# Designing a minibinder against a Saprospiraceae glutaredoxin

The starting design was an 88-residue minibinder that rested its second and third helices against a glutaredoxin from a Saprospiraceae bacterium. All structures and binding effects described here, however plausible, were computed and not measured.

Target sequence: MKTNPREILLYYNEDSSSDRKTLAMAQSISRHIKSYDFKRSSNSPTGWQFILNNLNIHPKLLFNKAHPEYQKNIRGKEFGTEDWINILSNNPHLMKAPIAIKGNQVVLVGTPTDIYRLL

Starting design: NMERLTIEKEGLRIELELPEPVYKAAAEFIKKVEGNEKKSLLQFADELEDVMKEAKERMDPEDRQAVWNALTKFAHAVDRHNRRRRRQ

Predicted structure:
């Protein structure tokens, strides 16, 4: 499987105005953006493992802590790596921010300017 | 410039290397909650992580990885410490 080396994959929440602004920013600085709504795009466990390995961020830090489902089901609980992958795979709506991928580089896009780390 | 923050709570002791803006925010939070025995380690960790993440958002993107590294180190340390206590 070959990928365009300039291609940036952006996973985002279509229902989030901040995520939509991030997509618009990314599109304004690169013609090679391929976007995916977290909720409609199935990331395999392998895909999430790749993301976690290349972000070097504790999985709990990827979640919107203000979300009631995080507070009820995730907060204060201990999970193993495989459990975190399952939680992320089944609950993409709980992501706090978009994830951008270019080759082996993965960035959590907390603000739109984080995209520049991939250029 | 990186500053060293020492965190002690419920038997956990850990040092984090933080950029100055995040260090100041974290240190102010820790001083503010000093002596609050009602706040559990897990509540304390959640709130401190939020303070550090908020301060991180005001930094230039290229400088933010150090904060993520520190947050990850802290989260792992809390997990390990909590697991040890539960085994007893």
């Amino acid at each position: 499987m070959k990928t365009n080396p300039r291609e940036i994959l952006l996973y985002y929440n279509e229902d989030s105005s901040s995520d939509r602004k991030t997509l618009a920013m990314a599109q304004s600085i690169s013609r090679h953006i391929k976007s995916y709504d977290f909720k409609r795009s199935s990331n395999s466990p392998t895909g999430w493992q790749f993301i976690l390995n290349n972000l070097n961020i504790h999985p709990k830090l990827l979640f919107n802590k203000a979300h009631p489902e995080y507070q009820k089901n995730i907060r204060g609980k201990e999970f193993g790596t495989e459990d975190w992958i399952n939680i992320l795979s089944n609950n993409p709506h709980l992501m706090k921010a978009p994830i951008a991928i270019k080759g082996n580089q993965v960035v959590l896009v907390g603000t739109p300017t984080d995209i520049y780390r991939l250029l | 410039n990186m500053e060293r923050l020492t965190i002690e709570k419920e038997g956990l002791r850990i040092e984090l290397e933080l950029p100055e803006p995040v260090y100041k925010a974290a240190a102010e939070f820790i001083k503010k909650v000093e002596g609050n025995e009602k706040k559990s380690l897990l509540q304390f960790a959640d709130e401190l992580e939020d303070v550090m993440k908020e301060a991180k958002e005001r930094m230039d993107p290229e400088d933010r990885q150090a904060v993520w590294n520190a947050l990850t180190k802290f989260a792992h340390a809390v997990d390990r410490h909590n697991r040890r206590r539960r085994r007893q």

Helix 2 of the binder presented acidic side chains to the target's Lys60, Lys65 and Arg75. Helix 3 laid Trp68 against the target's Ile57, Leu61 and Leu108, and ran from target Arg117 at one end, past His58, to Glu78 at the other.

## Trial 1: Leu42 to Gly

The binder's Leu42, in helix 2, only grazed target Gly76. The Gly variant was predicted to behave as a severely compromised binder. It had no reliable pose. So light a contact hardly explained the loss, although glycine may have loosened the helix.

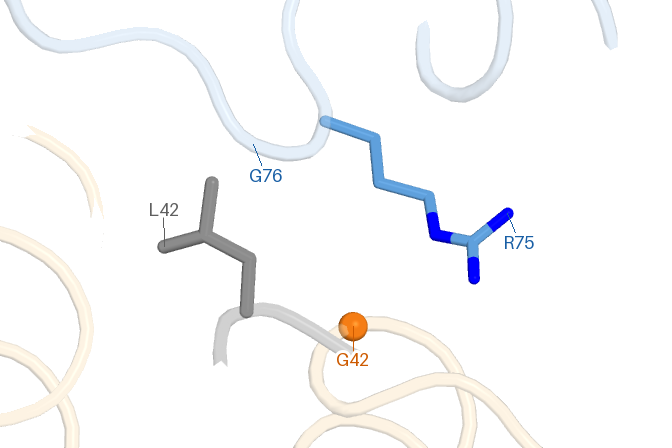
Leu42 to Gly near target Arg75 and Gly76, with the old side chain gray, the new one orange and target residues blue. These views use one predicted model apiece and draw its polar contacts as dashes; some don't hold up in repeat predictions, and the text doesn't count them.

## Trial 2: Asp46 to Thr

Asp46, in the binder's helix 2, formed salt bridges with target Lys65 and Arg75. The Thr variant's predicted binding fell far below that of the best design so far, still the starting one. No dependable complex emerged, probably because short, neutral threonine could not pair with those positive charges.

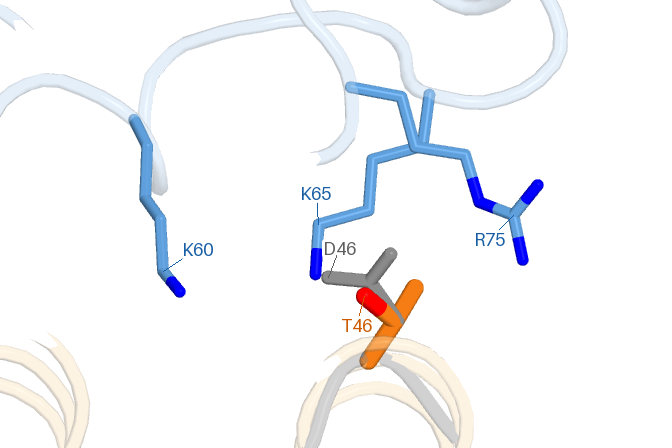
Asp46 to Thr, overlaid on the earlier pose, with target Lys60, Lys65 and Arg75.

## Trial 3: Thr72 to Phe

The binder's Thr72, in helix 3, lay against target Ile57 and His58 and hydrogen-bonded to the His58 backbone. Phenylalanine sharply reduced predicted binding. The binder's placement became uncertain, suggesting that a bulky ring without a hydroxyl suited neither the space nor the backbone partner.

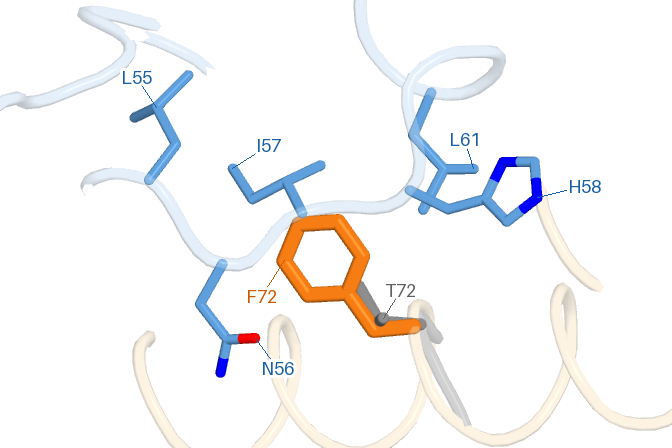
Thr72 to Phe, overlaid on the earlier pose, with target Ile57, His58 and Leu61.

## Trial 4: Arg64 to Gln

Arg64, in the binder's helix 3, made a hydrogen bond to target Thr111 and a salt bridge with Asp114. With Gln in place, predicted binding was weaker than for the best design so far. The pose was unresolved. Glutamine can hydrogen-bond, but presumably lacked the reach or charge useful here.

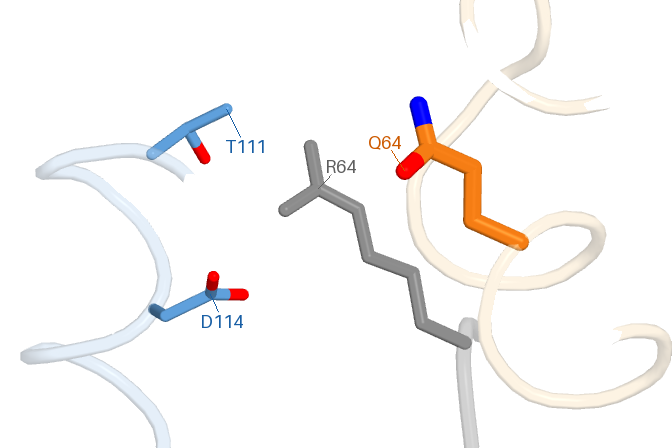
Arg64 to Gln beside target Thr111 and Asp114.

## Trial 5: Glu49 to Val

The binder's Glu49, in helix 2, formed salt bridges with target Lys60 and Lys65. The Val variant behaved in the predictions as a much poorer binder. It found no convincing position, likely because a nonpolar side chain offered the lysines no countercharge.

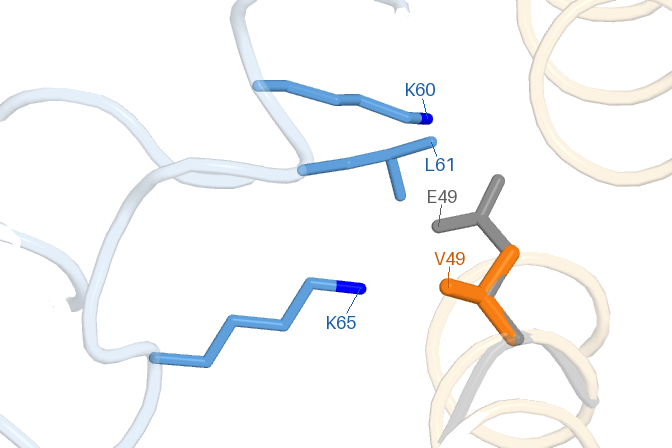
Glu49 to Val, overlaid on the earlier pose, with target Lys60, Leu61 and Lys65.

## Trial 6: Asn69 to Phe

Asn69, in the binder's helix 3, hydrogen-bonded to Asn56 in a target loop. In computed binding, the Phe variant badly underperformed the best design so far. Its pose could not be trusted. The ring may have been too large, or too nonpolar, to face that amide.

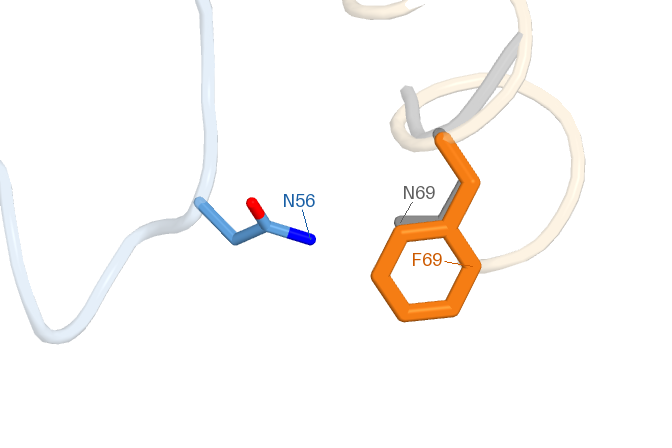
Asn69 to Phe, overlaid on the earlier pose, with target Asn56.

## Trial 7: Asn69 to Leu

The binder's Asn69, partner of target Asn56, was next replaced with leucine, which is close to it in size. This greatly reduced predicted binding. Again no clear pose appeared, and the two results together pointed to lost hydrogen bonding more than to bulk.

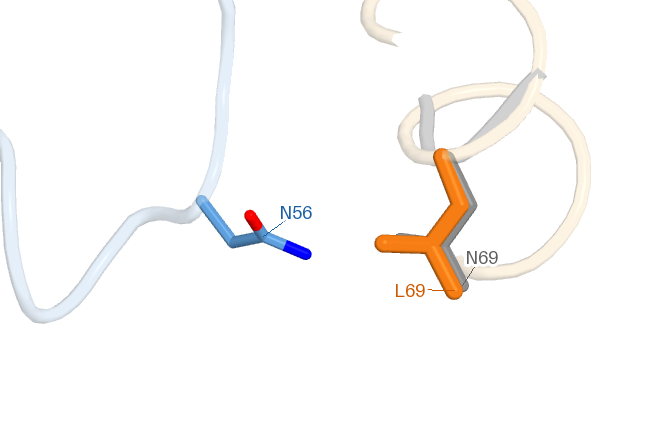
Asn69 to Leu, overlaid on the earlier pose, with target Asn56.

## Trial 8: Lys53 to Glu

The binder's Lys53, in helix 2, sat close to the like charges of target Lys65 and Lys96. With Glu in place, predicted binding was stronger than for the best design so far. Glu53 formed salt bridges with both lysines, and binder Asp46 gained a hydrogen bond to the backbone of target Gly76. Turning repulsion into attraction was the likely cause, and the replacement was carried forward.

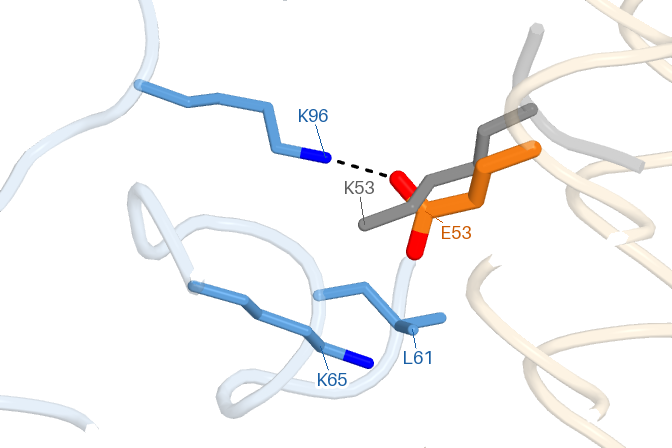
Lys53 to Glu among target Leu61, Lys65 and Lys96.

## Trial 9: Thr72 to Glu

In the Glu53 design, binder Thr72 still touched target Ile57 and His58 and bonded to the His58 backbone. The Glu variant was modelled as a heavily impaired binder. It had no settled pose. Like phenylalanine, glutamate is larger and lacks the hydroxyl, so the site appeared to want a compact hydrogen-bonding residue.

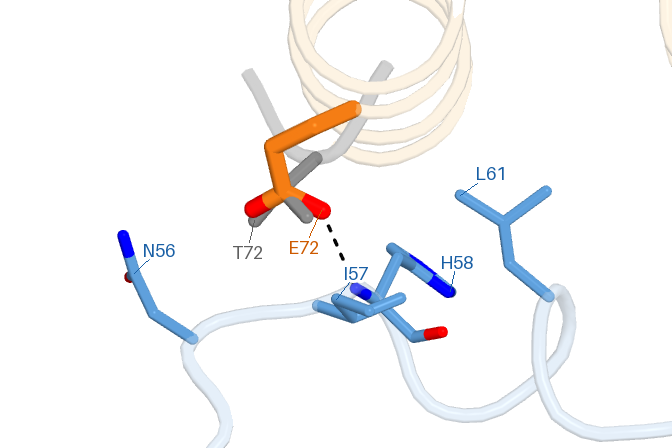
Thr72 to Glu beside target Asn56, Ile57, His58 and Leu61.

## Trial 10: Leu42 to Gly

This replacement was repeated in the Glu53 design, where binder Leu42 rested against target Gly76. The variant's predicted binding paralleled that of the best design so far, and it was not kept. Gly42 brushed target Glu78, while binder Asp50 lost its salt bridge with target Lys65. The contrast with trial 1 suggested that Glu53 helped the interface tolerate the loss of leucine.

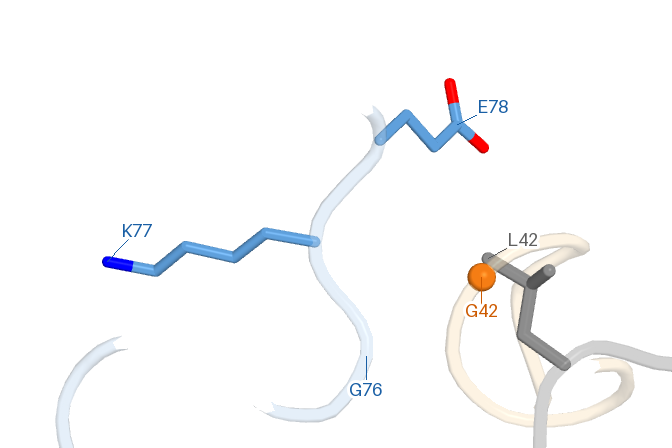
Leu42 to Gly near target Gly76, Lys77 and Glu78.

## Trial 11: Ala75 to Gly

The binder's Ala75, in helix 3, nestled against target His58. Glycine cut predicted binding steeply. No credible complex remained. Removing the methyl group probably cost both a close contact and some helix stability.

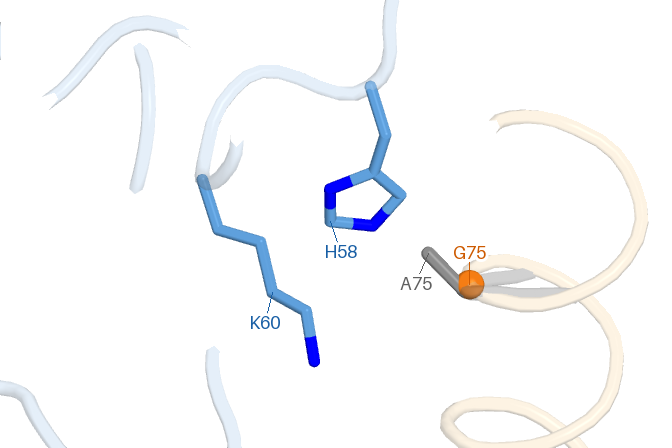
Ala75 to Gly, overlaid on the earlier pose, with target His58 and Lys60.

## Trial 12: Gln43 to Leu

Gln43, in the binder's helix 2, had no lasting contact with the target. With Leu in place, expected binding was about the same as for the best design so far, so Gln stayed. Leu43 skimmed target Arg75 and Gly76, apparently burying too little surface to matter. Binder Asp46 traded its bond to the Gly76 backbone for a salt bridge with target Lys65.

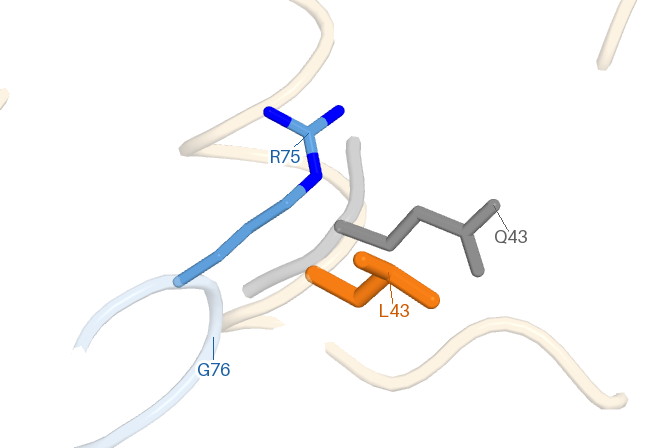
Gln43 to Leu near target Arg75 and Gly76.

## Trial 13: Glu49 to Pro

The binder's Glu49 still paired with target Lys60 and Lys65. The Pro variant was predicted to be a far weaker binder. Its position on the target was undetermined. Proline removed the charge, as valine had, and may also have distorted helix 2.

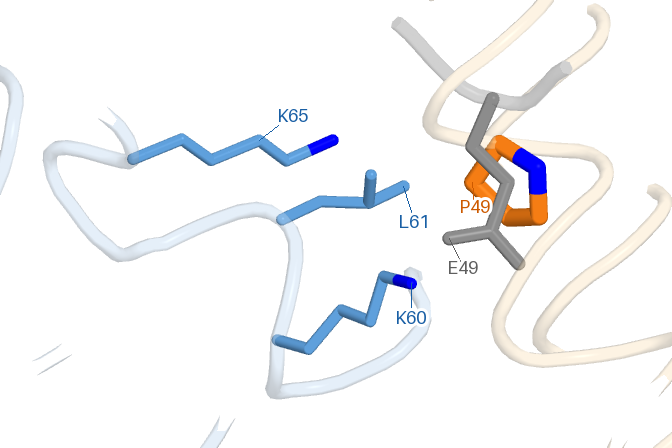
Glu49 to Pro beside target Lys60, Leu61 and Lys65.

## Trial 14: Glu57 to Gln

The binder's Glu57, late in helix 2, did not consistently touch the target. The Gln variant's computed binding underperformed that of the best design so far. Gln57 lightly met target Gly110 and Thr111, and binder Asp46 switched partners as in trial 12. These contacts did not explain the decline, though losing negative charge near a basic surface may have contributed.

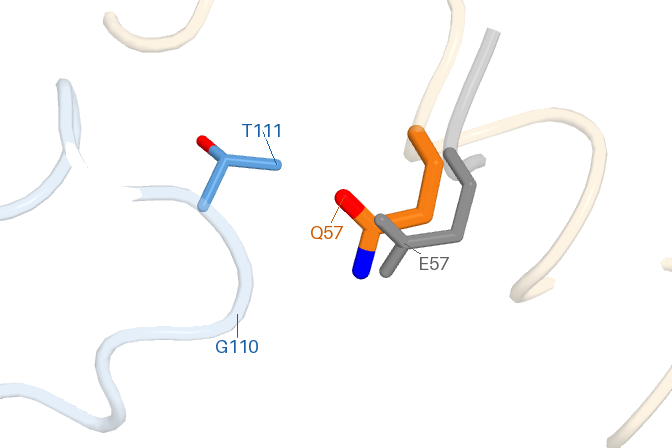
Glu57 to Gln near target Gly110 and Thr111.

## Trial 15: Glu49 to Ala

Binder Glu49, the partner of target Lys60 and Lys65, was replaced with alanine. Predicted binding dropped drastically. The variant had no trustworthy pose. Because alanine is small and favors helices, the missing carboxylate was the simplest explanation for all three replacements here.

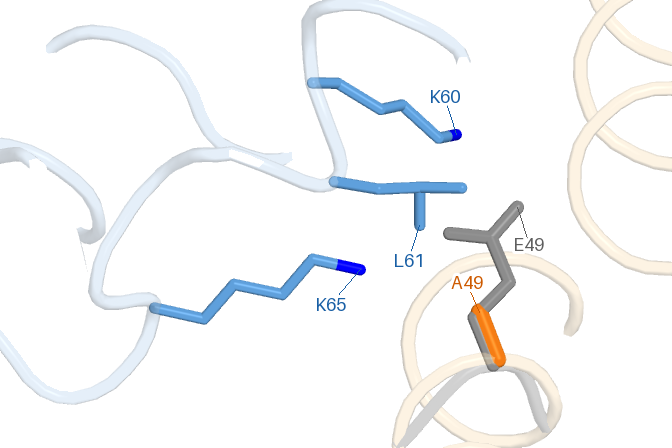
Glu49 to Ala, overlaid on the earlier pose, with target Lys60, Leu61 and Lys65.

## Trial 16: Asp79 to Asn

Asp79, in the binder's helix 3, hydrogen-bonded to target His58. With Asn in place, modelled binding was much weaker than for the best design so far. Asn79 lost that bond and made only glancing contact with target Glu78 and Phe79. Since the two side chains are similar in shape, the histidine seemed to need the stronger, charged acceptor.

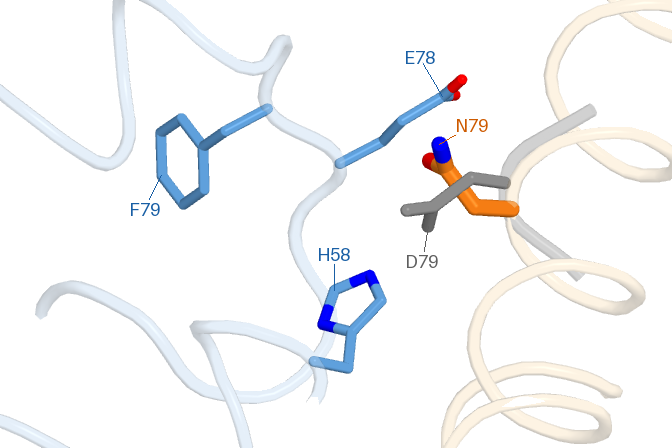
Asp79 to Asn among target His58, Glu78 and Phe79.

## Trial 17: His76 to Tyr

The binder's His76, in helix 3, leaned on target His58. The Tyr variant behaved in the predictions as an improved binder and was carried forward with Glu53. Tyr76 touched the same histidine, so no new partner explained the gain, but the larger ring may have covered it better.

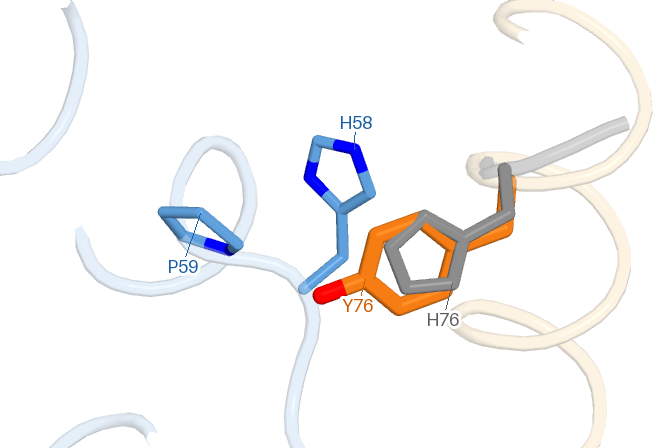
His76 to Tyr beside target His58 and Pro59.

## Trial 18: Gln65 to Tyr

The binder's Gln65, in helix 3, hydrogen-bonded to target Arg117. In predicted binding, the Tyr variant outperformed the best design so far, and it was kept alongside Glu53 and Tyr76. Tyr65 lay against target Val107, Asp114 and Arg117 and hydrogen-bonded to the Leu108 backbone. Its ring probably filled the space while its hydroxyl reached the strand.

Elsewhere, binder Trp68 gained contact with target Lys96, binder Leu71 met target Leu61, and binder Asn82 hydrogen-bonded to target Glu78.

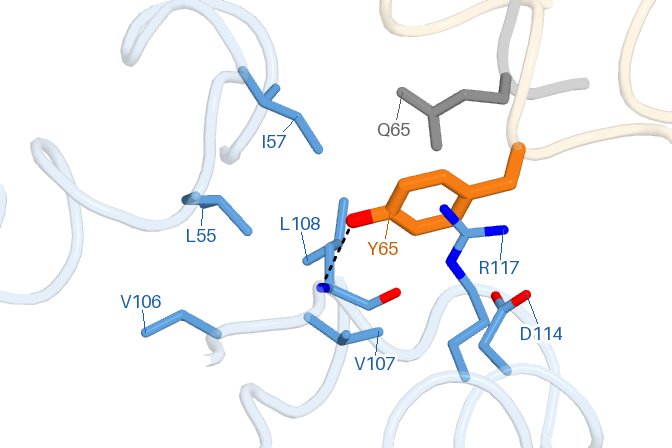
Gln65 to Tyr among target Val107, Leu108, Asp114 and Arg117.

## Trial 19: Leu71 to Pro

The binder's Leu71, in helix 3, now sat against target Leu61. Proline greatly reduced predicted binding. Pro71 scarcely reached Leu61, binder Glu53 lost its salt bridge with target Lys65, and binder Tyr65 lost its contacts with target Val107 and the Leu108 backbone. Such scattered losses suggested that proline had bent the helix.

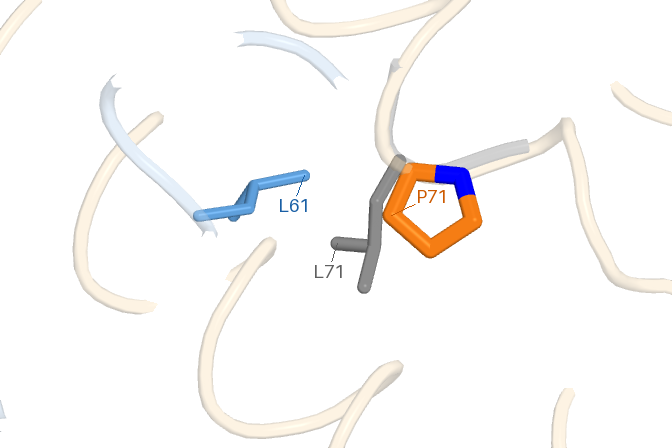
Leu71 to Pro beside target Leu61.

## The resulting design

The best design overall came from trial 18 and combined Lys53 to Glu, Gln65 to Tyr and His76 to Tyr. It was predicted to bind far better than the starting design, with a confidently modelled interface.

Final design: NMERLTIEKEGLRIELELPEPVYKAAAEFIKKVEGNEKKSLLQFADELEDVMEEAKERMDPEDRYAVWNALTKFAYAVDRHNRRRRRQ

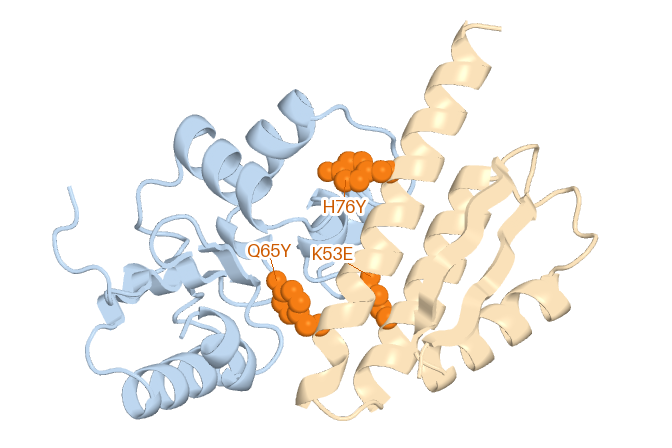
The final complex, with the target pale blue, the binder pale orange and side chains that differ from the start as orange spheres.

## What the target wanted from a binder

The predictions favored an acidic helix 2, with binder Asp46, Glu49, Asp50 and Glu53 facing the target's Lys60, Lys65, Arg75 and Lys96. On helix 3, they favored tyrosine at 65 to reach the target's strand. Beside it, Trp68 and Leu71 covered the hydrophobic surface around target Leu61, although Trp68 was never varied.

Around target His58, the preferred binder residues were compact Thr72 and Ala75, aromatic Tyr76 and charged Asp79. Polar Asn69 and long, basic Arg64 also fared better than their replacements. Position 43 tolerated leucine, and position 42 tolerated glycine only once Glu53 was present.

The predictions argued against a positive charge at binder position 53, neutral replacements at 46, 49, 57 or 79, nonpolar residues at 69, larger side chains at 72, glycine at 75, and proline within either contacting helix.